Biochemist: The target is a TusA family sulfurtransferase from Thermoprotei: MCSEEVDLRYTPISCTSHPVVRLRNVIGSLVERGVREVRVFFKAEDIPEDIMKLFLSKHGYLVKESRRLDDGSLMFIARREM

The starting antibody Fv, with heavy (HC) and light (LC) chains each numbered sequentially, is: VH: QVQLVQSGAEVKKPGSSVKVSCKVSGGIFIINQFNWVRQAPGQGLEWMGRIKVFIDYQNYAQKFQGRVTITADESTSTAYMELSSLRSEDTAVYYCARQEISGTDVIWGQGTMVTVSS VL: DIQMTQSPSSLSASVGDRVTITCQASQDVSNKLNWYQHKPGKAPNLLISDASKLQTGVPSRFSGSGSGTHFTFTISSLQPEDIATYYCQHEDNLLSVTFGQGTKLEIK

The two are predicted to dock like this:
């Protein structure tokens, strides 16, 4: 299964983009390219978990696994339905 | 710092519609959510509905379902509330309230008086 | 929608009095309960979030407590500027928002 990573926790030096803006910008490309599985790394203080789940679902990605990482951030594994 | 300015007072006939605007200056528009709350004369605060701009997610109080439409326009940084099929009991001050989707600070608009009379 | 019932509906007290207002939820809302102050001609003002978290700039005479279905709002020593109507409000991130019917506070 083709899997892609989206890491919203880190930005290049001097980046001013909010994680929400970055996520919106990338999601269209993932859908258009037919990406079936995405791994999203994010901080709950930037995007609440329930909001992230709903956003992904609206683009056809259902969260199948959720992990809390050592730095307190989150990783979701989400898969596209047919 | 974020500021909200609502559209001016309106006088409407029963059966018509009203669309109240809430223009936001400052911040990043799409990370906001907007709640619409009204207060009729002598009555308490009444929540009408909400939009989360980022996910284009609206939910409405059961009482207003079917009559209220809440939208947002990123190009003008403006949230809107439209109430249709107006009745005299819809006479109220209408407030927009803004909060970031992950924040706790709430900023209120100045209120918009809508008067429904024949 | 969740229903919020405040007690009392109105209250008259003297400067310096301790004032207590209660709010009952129709179902368990955990700590998702806010308290608002609303003065005539002003926008509503959030005083307390998440049952007990005092907002920045709000005087320490205001406090809140409770969880689940029963919540209490207290003004430890009433001041003249505290004349207002007070509302509890349940807020869920994806569901509805509900205000209580309000408690009108007057100075004797």
């Amino acid at each position: 299964m083709c899997s892609e990573e989206v890491d919203l926790r880190y930005t290049p030096i001097s980046c001013t983009s909010h994680p929400v803006v970055r996520l919106r910008n990338v999601i269209g490309s993932l859908v258009e390219r037919g990406v079936r599985e995405v791994r999203v790394f994010f901080k709950a203080e930037d995007i609440p978990e329930d909001i992230m789940k709903l956003f992904l679902s609206k683009h056809g990605y259902l969260v199948k696994e959720s992990r809390r990482l050592d730095d307190g951030s989150l990783m979701f594994i989400a898969r596209r339905e047919m | 710092q974020v500021q909200l300015v609502q559209s001016g007072a309106e006088v409407k006939k029963p059966g018509s519609s009203v669309k109240v605007s809430c223009k936001v200056s400052g911040g990043i528009f799409i990370i906001n959510q907007f709640n619409w709350v009204r207060q009729a004369p002598g009555q308490g605060l009444e929540w009408m509905g909400r939009i989360k701009v980022f996910i284009d997610y609206q939910n409405y109080a059961q009482k207003f379902q079917g009559r209220v439409t809440i939208t947002a326009d990123e190009s003008t940084s403006t949230a809107y509330m439209e109430l249709s099929s107006l009745r005299s009991e819809d006479t109220a001050v209408y407030y927009c309230a803004r909060q970031e989707i992950s924040g706790t600070d709430v900023i209120w608009g100045q209120g918009t008086m809508v008067t429904v009379s024949s | 929608d969740i229903q919020m019932t405040q007690s009392p509906s109105s209250l008259s007290a003297s400067v310096g009095d301790r004032v207590t207002i209660t709010c009952q939820a129709s179902q368990d809302v955990s700590n998702k309960l806010n308290w608002y102050q609303h003065k005539p001609g002003k926008a509503p003002n959030l005083l307390i979030s998440d049952a007990s978290k005092l907002q920045t700039g709000v005087p320490s005479r205001f406090s809140g407590s409770g969880s689940g279905t029963h919540f209490t709002f207290t003004i430890s020593s009433l001041q003249p500027e505290d004349i207002a109507t007070y509302y509890c409000q349940h807020e869920d991130n994806l569901l509805s928002v509900t205000f209580g019917q309000g408690t009108k506070l007057e100075i004797k």

Structural biologist: All structures and outcomes here come from computer prediction, not from an assay.

Biochemist: What happens in a mutant combining HC I28H, Y57D and S102V?

Structural biologist: HC Ile28 touches target His18, HC Tyr57 touches target Leu54, and HC Ser102 meets target Pro48 and hydrogen-bonds to the Glu45 backbone. Predicted binding is essentially unchanged. The histidine bonds to the target backbone at Ser14 and Ser17, and the aspartate pairs with target Lys58, but the valine cannot bond to Glu45. Gains and losses may cancel.

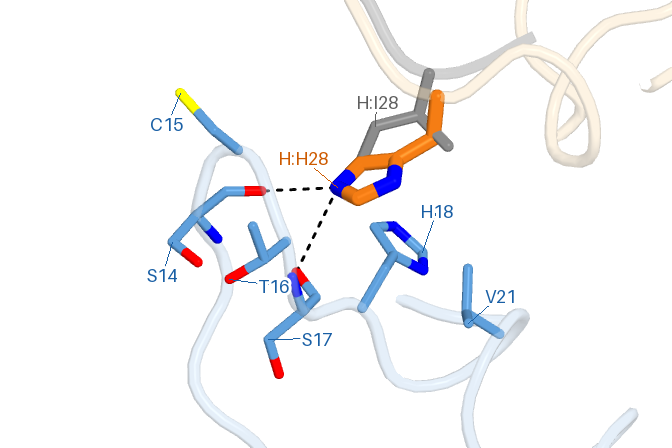
HC I28H (old side chain gray, new orange) beside target Ser14, Ser17 and His18 (blue). Here and below, any dashes link polar atoms that lie close in one sampled model; the text follows the consensus of the predictions, so the two can differ.

Biochemist: And HC S102T, at that same Glu45-bonding serine in CDR-H3?

Structural biologist: It is predicted to be neutral. Threonine keeps a hydroxyl and the hydrogen bond, and its added contact with target Glu45 and Asp46 brings no evident benefit.

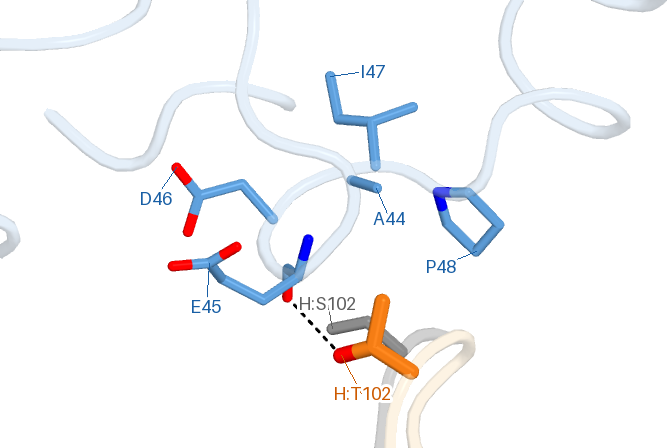
HC S102T with target Glu45, Asp46 and Pro48.

Biochemist: What about reversing a nearby charge with HC E100K?

Structural biologist: HC Glu100 has no consistent target contact. The calculation is indifferent, probably because lysine finds no partner either.

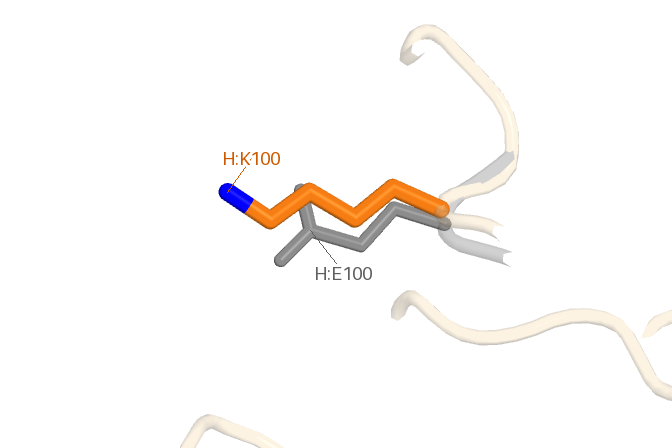
HC E100K, with no target residue close enough to draw.

Biochemist: How does HC D56N fare in CDR-H2?

Structural biologist: HC Asp56 has a backbone hydrogen bond with target Lys58. The edit is predicted to be tolerated. Asparagine only grazes Lys58, so that bond seems dispensable.

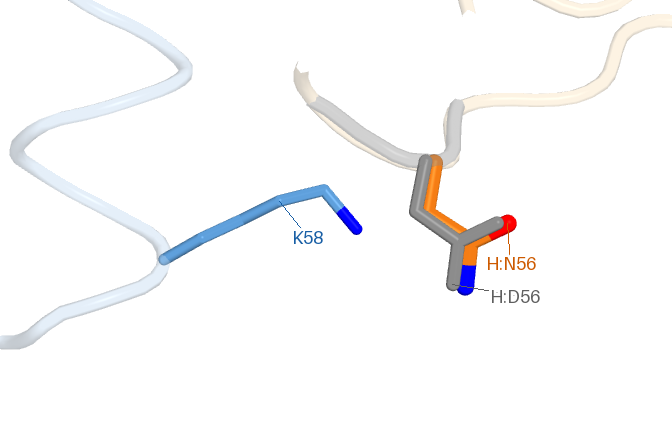
HC D56N with target Lys58.

Biochemist: And HC F54S, in the same loop?

Structural biologist: HC Phe54 rests against Val20, Leu23 and Phe55 on the target's helices. This is a predicted loss. Serine hardly reaches Val20 and Phe55, and is probably too small and polar for this hydrophobic patch. The starting sequence remains the working design.

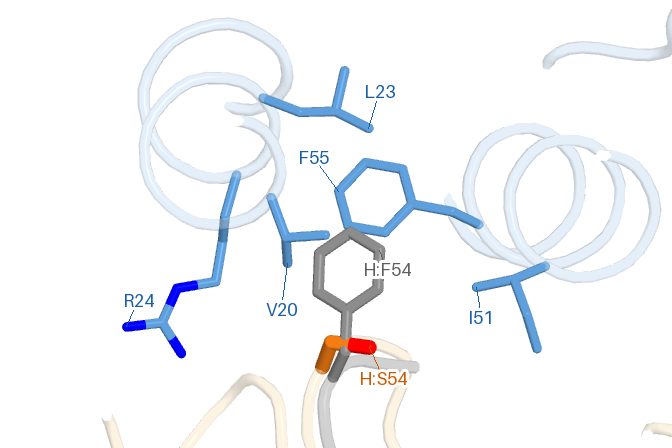
HC F54S with target Val20, Leu23 and Phe55.

Biochemist: What comes of HC K52Y and S102T with LC E91Y?

Structural biologist: HC Lys52 lies against target Ile51, HC Ser102 bonds to target Glu45, and LC Glu91 has no steady contact. The calculation favors this mutant, which becomes the working design. HC Tyr52 keeps the Ile51 contact, HC Thr102 spans target Glu45 through Pro48, and LC Tyr91 stays off the target. An aromatic ring may suit Ile51 better than a charged side chain. Since S102T alone is neutral, the tyrosines probably matter, but neither is isolated.

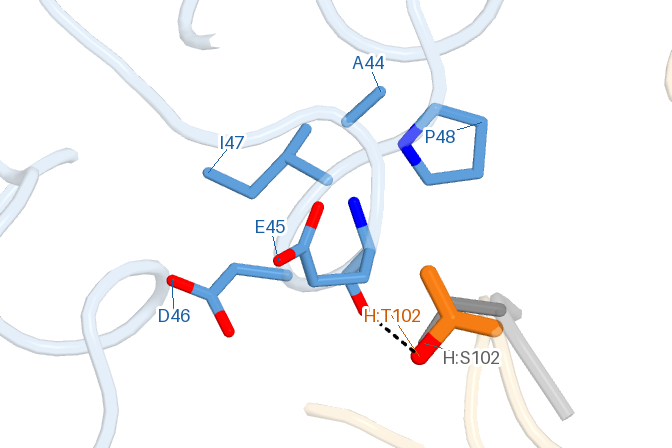
HC S102T with target Glu45, Asp46, Ile47 and Pro48.

Biochemist: Does LC V29I change anything?

Structural biologist: LC Val29, in CDR-L1, sits off the interface. Predicted binding holds level, and isoleucine does not engage the target either.

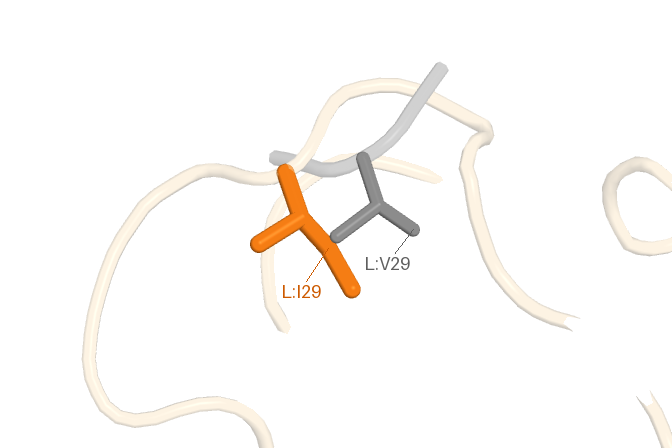
LC V29I, with no target residue within drawing range.

Biochemist: What about HC F54Y with LC N93G and L94F?

Structural biologist: HC Phe54 now touches target Val20, Ile51 and Phe55. In CDR-L3, LC Asn93 hydrogen-bonds to target Asp50, and LC Leu94 touches target Asp50 and Leu54. Predicted binding is weaker. The phenylalanine adds target Ile51, but the tyrosine loses Phe55 and the glycine loses Asp50. Either loss could contribute.

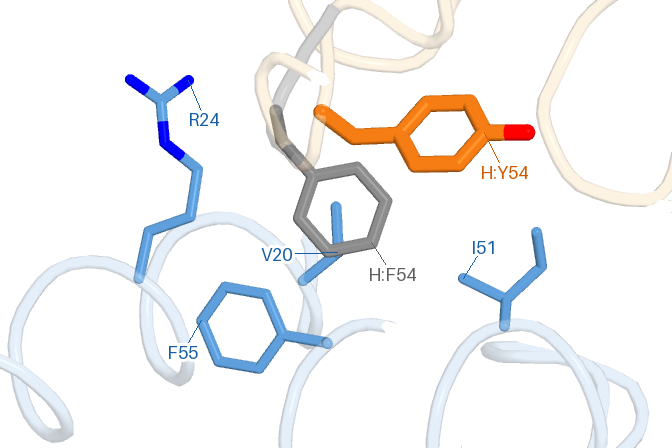
HC F54Y with target Val20, Ile51 and Phe55.

Biochemist: And HC I31V and Y52K with LC N93M?

Structural biologist: HC Ile31, in CDR-H1, touches target His18 and Val20, HC Tyr52 touches target Ile51, and LC Asn93 bonds to target Asp50. The set is disfavored by the calculation. Valine and lysine keep those partners, while methionine trades Asp50 for target Pro48 and Ile51. The missing hydrogen bond or the return to lysine could be responsible.

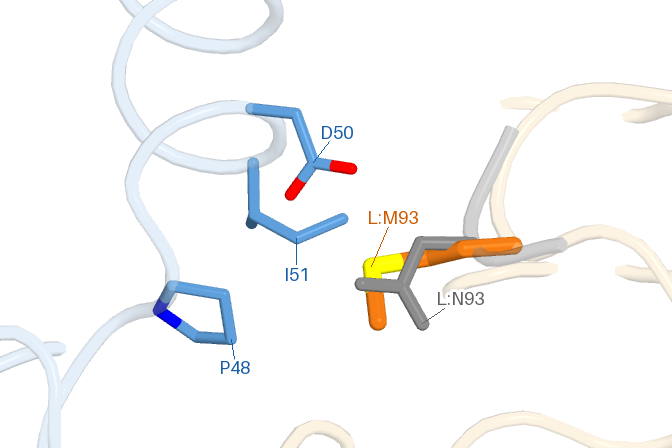
LC N93M with target Pro48, Asp50 and Ile51.

Biochemist: How does HC E100K behave in this working design?

Structural biologist: HC Glu100 still lacks a stable partner. The prediction hardly moves, and lysine again stays clear of the target.

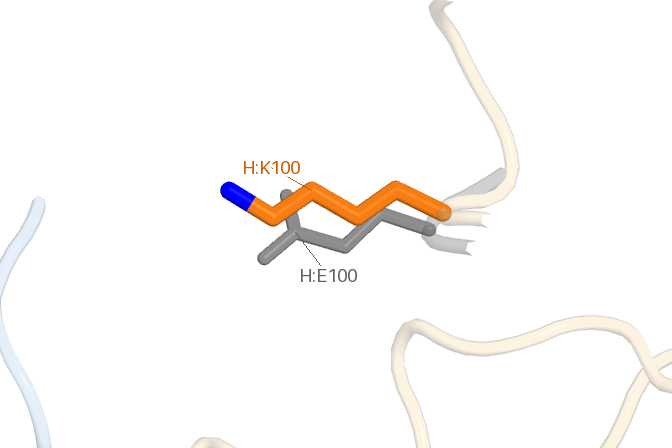
HC E100K, with no target residue near enough to show.

Biochemist: And HC F54Y by itself?

Structural biologist: The original ring contacts target Val20, Ile51 and Phe55. The edit is predicted to be damaging. Tyrosine loses Phe55, and HC Ile30 loses target Val20. A hydroxyl probably fits poorly in this nonpolar site, which could also explain the triple mutant containing it.

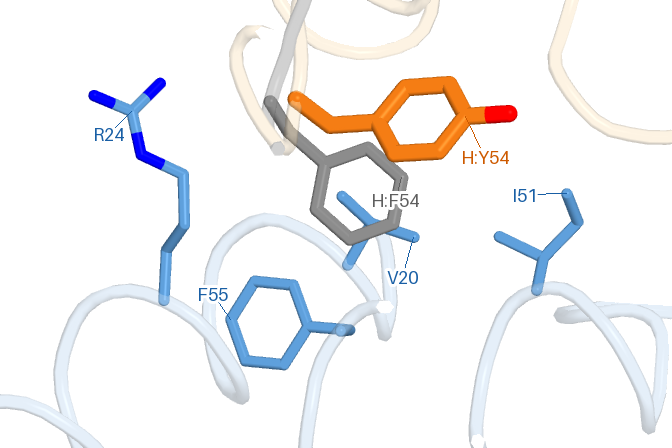
HC F54Y alone, with target Val20, Ile51 and Phe55.

Biochemist: What does LC S96P do?

Structural biologist: LC Ser96, in CDR-L3, makes no lasting target contact. The edit gives a predicted gain and joins the working design. Proline makes no contact either, though LC Asn93 now reaches target Ile51. That contact also appears with the disfavored HC F54Y, so it explains little. Proline may instead stiffen the loop in a useful shape.

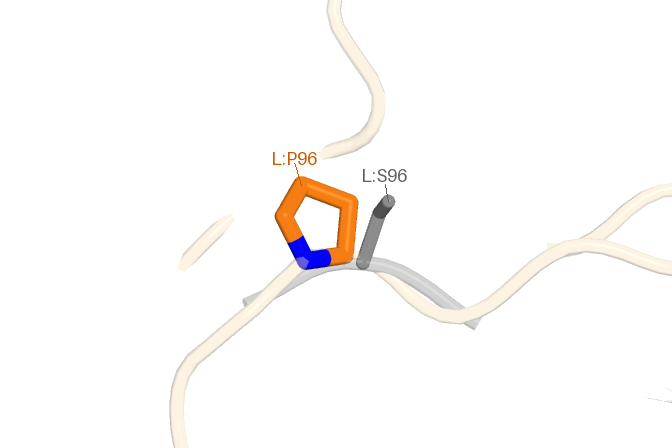
LC S96P, with no target residue close enough to draw.

Biochemist: And HC E100K alongside that proline?

Structural biologist: HC Glu100 remains unengaged. The edit is again predicted to be tolerated. Lysine finds no partner, and HC Ile101 slips off target Pro48 without apparent cost.

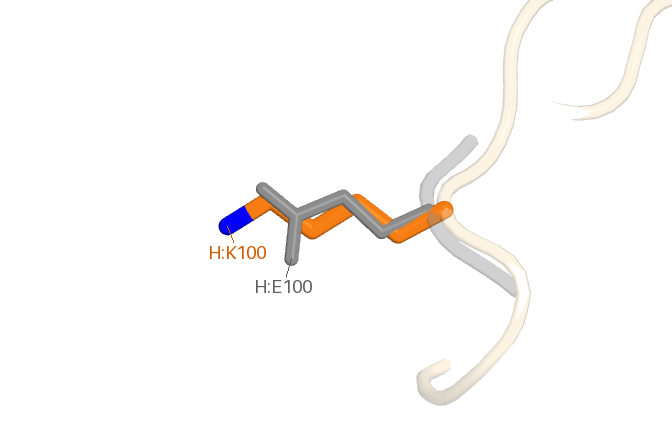
HC E100K, with no target residue in range.

Biochemist: What about HC I55S?

Structural biologist: HC Ile55 nestles against target Leu54, Phe55 and Lys58, with a backbone hydrogen bond to Lys58. Predicted binding weakens. Serine retains that bond and the Phe55 contact but loses the other packing, suggesting that nonpolar bulk matters here.

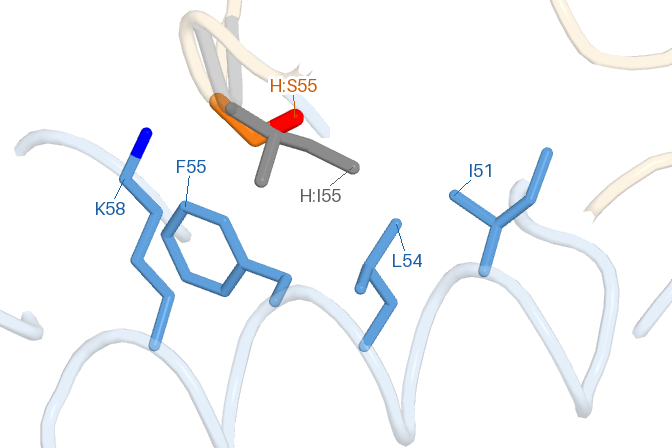
HC I55S with target Leu54, Phe55 and Lys58.

Biochemist: And HC I55M and T102G with LC Y91V?

Structural biologist: HC Ile55 has those same partners, HC Thr102 lines the target's Glu45 loop, and LC Tyr91 has no steady contact. The calculation finds little difference. Methionine preserves isoleucine's contacts, consistent with a need for bulk. Glycine only brushes the loop, and valine stays off the target. Neither the threonine nor the tyrosine looks essential, although compensation is possible.

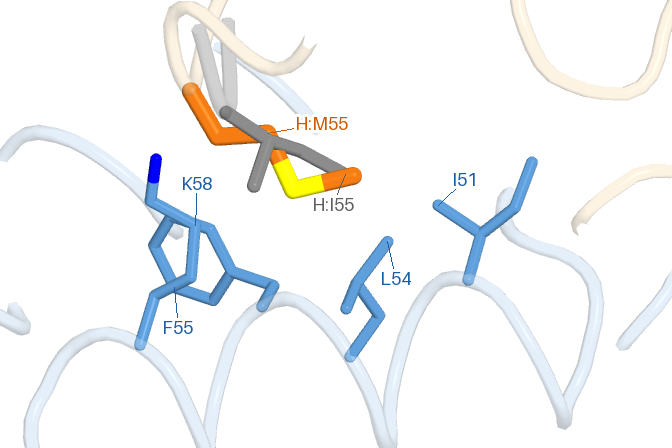
HC I55M with target Leu54, Phe55 and Lys58.

Biochemist: How do HC I31T and Y52N fare with LC L94Y?

Structural biologist: HC Ile31 touches target His18 and Val20, HC Tyr52 touches target Ile51, and LC Leu94 touches target Asp50. The predicted loss is large. Threonine keeps its partners, asparagine scarcely reaches Ile51, and the new tyrosine meets target Leu54 instead of Asp50, while HC Tyr57 loses Leu54. More polar side chains probably cover this hydrophobic surface poorly, though no single edit can be blamed.

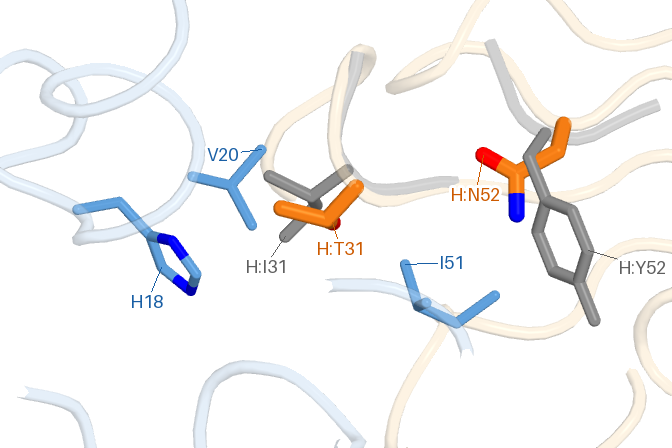
HC I31T and Y52N with target His18, Val20 and Ile51.

Biochemist: And HC I55L and I101R with LC N93V?

Structural biologist: HC Ile55 meets target Leu54, Phe55 and Lys58, HC Ile101 meets target Ile47 and Pro48, and LC Asn93 touches target Ile51 and bonds to Asp50. Predicted binding is far weaker. Leucine shifts its packing from Lys58 to Ile51, arginine leaves Ile47 and bonds to the target's Asp46 backbone, and valine loses Asp50. A charge at a nonpolar site and the lost Asp50 bond are plausible causes, but remain entangled.

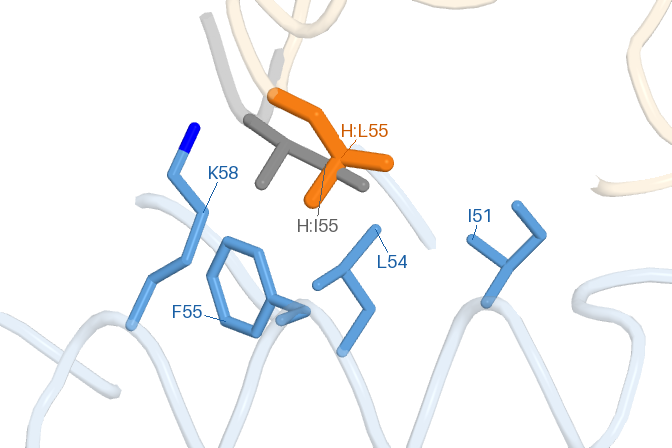
HC I55L with target Ile51, Leu54, Phe55 and Lys58.

Biochemist: Which design is best overall?

Structural biologist: The one carrying HC K52Y and S102T with LC E91Y and S96P, a large predicted gain over the start: VH: QVQLVQSGAEVKKPGSSVKVSCKVSGGIFIINQFNWVRQAPGQGLEWMGRIYVFIDYQNYAQKFQGRVTITADESTSTAYMELSSLRSEDTAVYYCARQEITGTDVIWGQGTMVTVSS VL: DIQMTQSPSSLSASVGDRVTITCQASQDVSNKLNWYQHKPGKAPNLLISDASKLQTGVPSRFSGSGSGTHFTFTISSLQPEDIATYYCQHYDNLLPVTFGQGTKLEIK

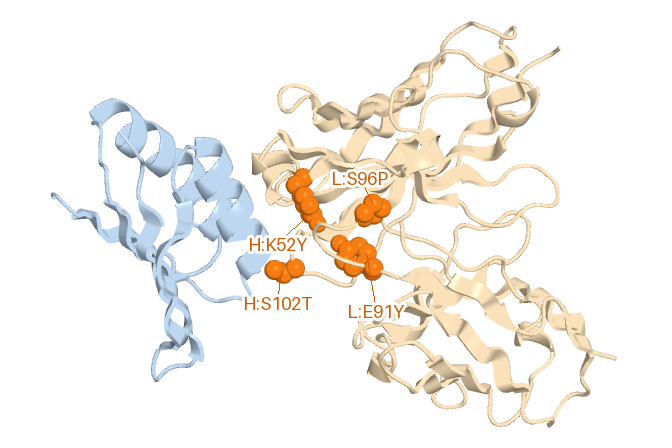
The final complex, target pale blue and binder pale orange, with side chains that differ from the start as orange spheres.

Biochemist: So what does this target want from a binder?

Structural biologist: The predictions favor hydrophobic coverage of target Val20, Ile51, Leu54 and Phe55. The clearest needs are phenylalanine at HC 54 and a sizeable nonpolar residue, such as isoleucine or methionine, at HC 55. Proline is favored at LC 96, perhaps for loop shape.

Combined edits give more tentative support to tyrosine at HC 52, isoleucine at HC 31 and 101, leucine at LC 94, and asparagine at LC 93, where every mutant losing the bond to target Asp50 is disfavored. HC Ile30 against target Val20, Val21 and Arg24, and the salt bridge from HC Glu74 to Arg24, also support the modelled interface but are never edited. HC 56, 100 and 102 and LC 29 tolerate the changes tried.

The predictions argue against serine at HC 54 or 55, against even an added hydroxyl on HC Phe54, and, less firmly, against polar or charged replacements in the surrounding hydrophobic contacts.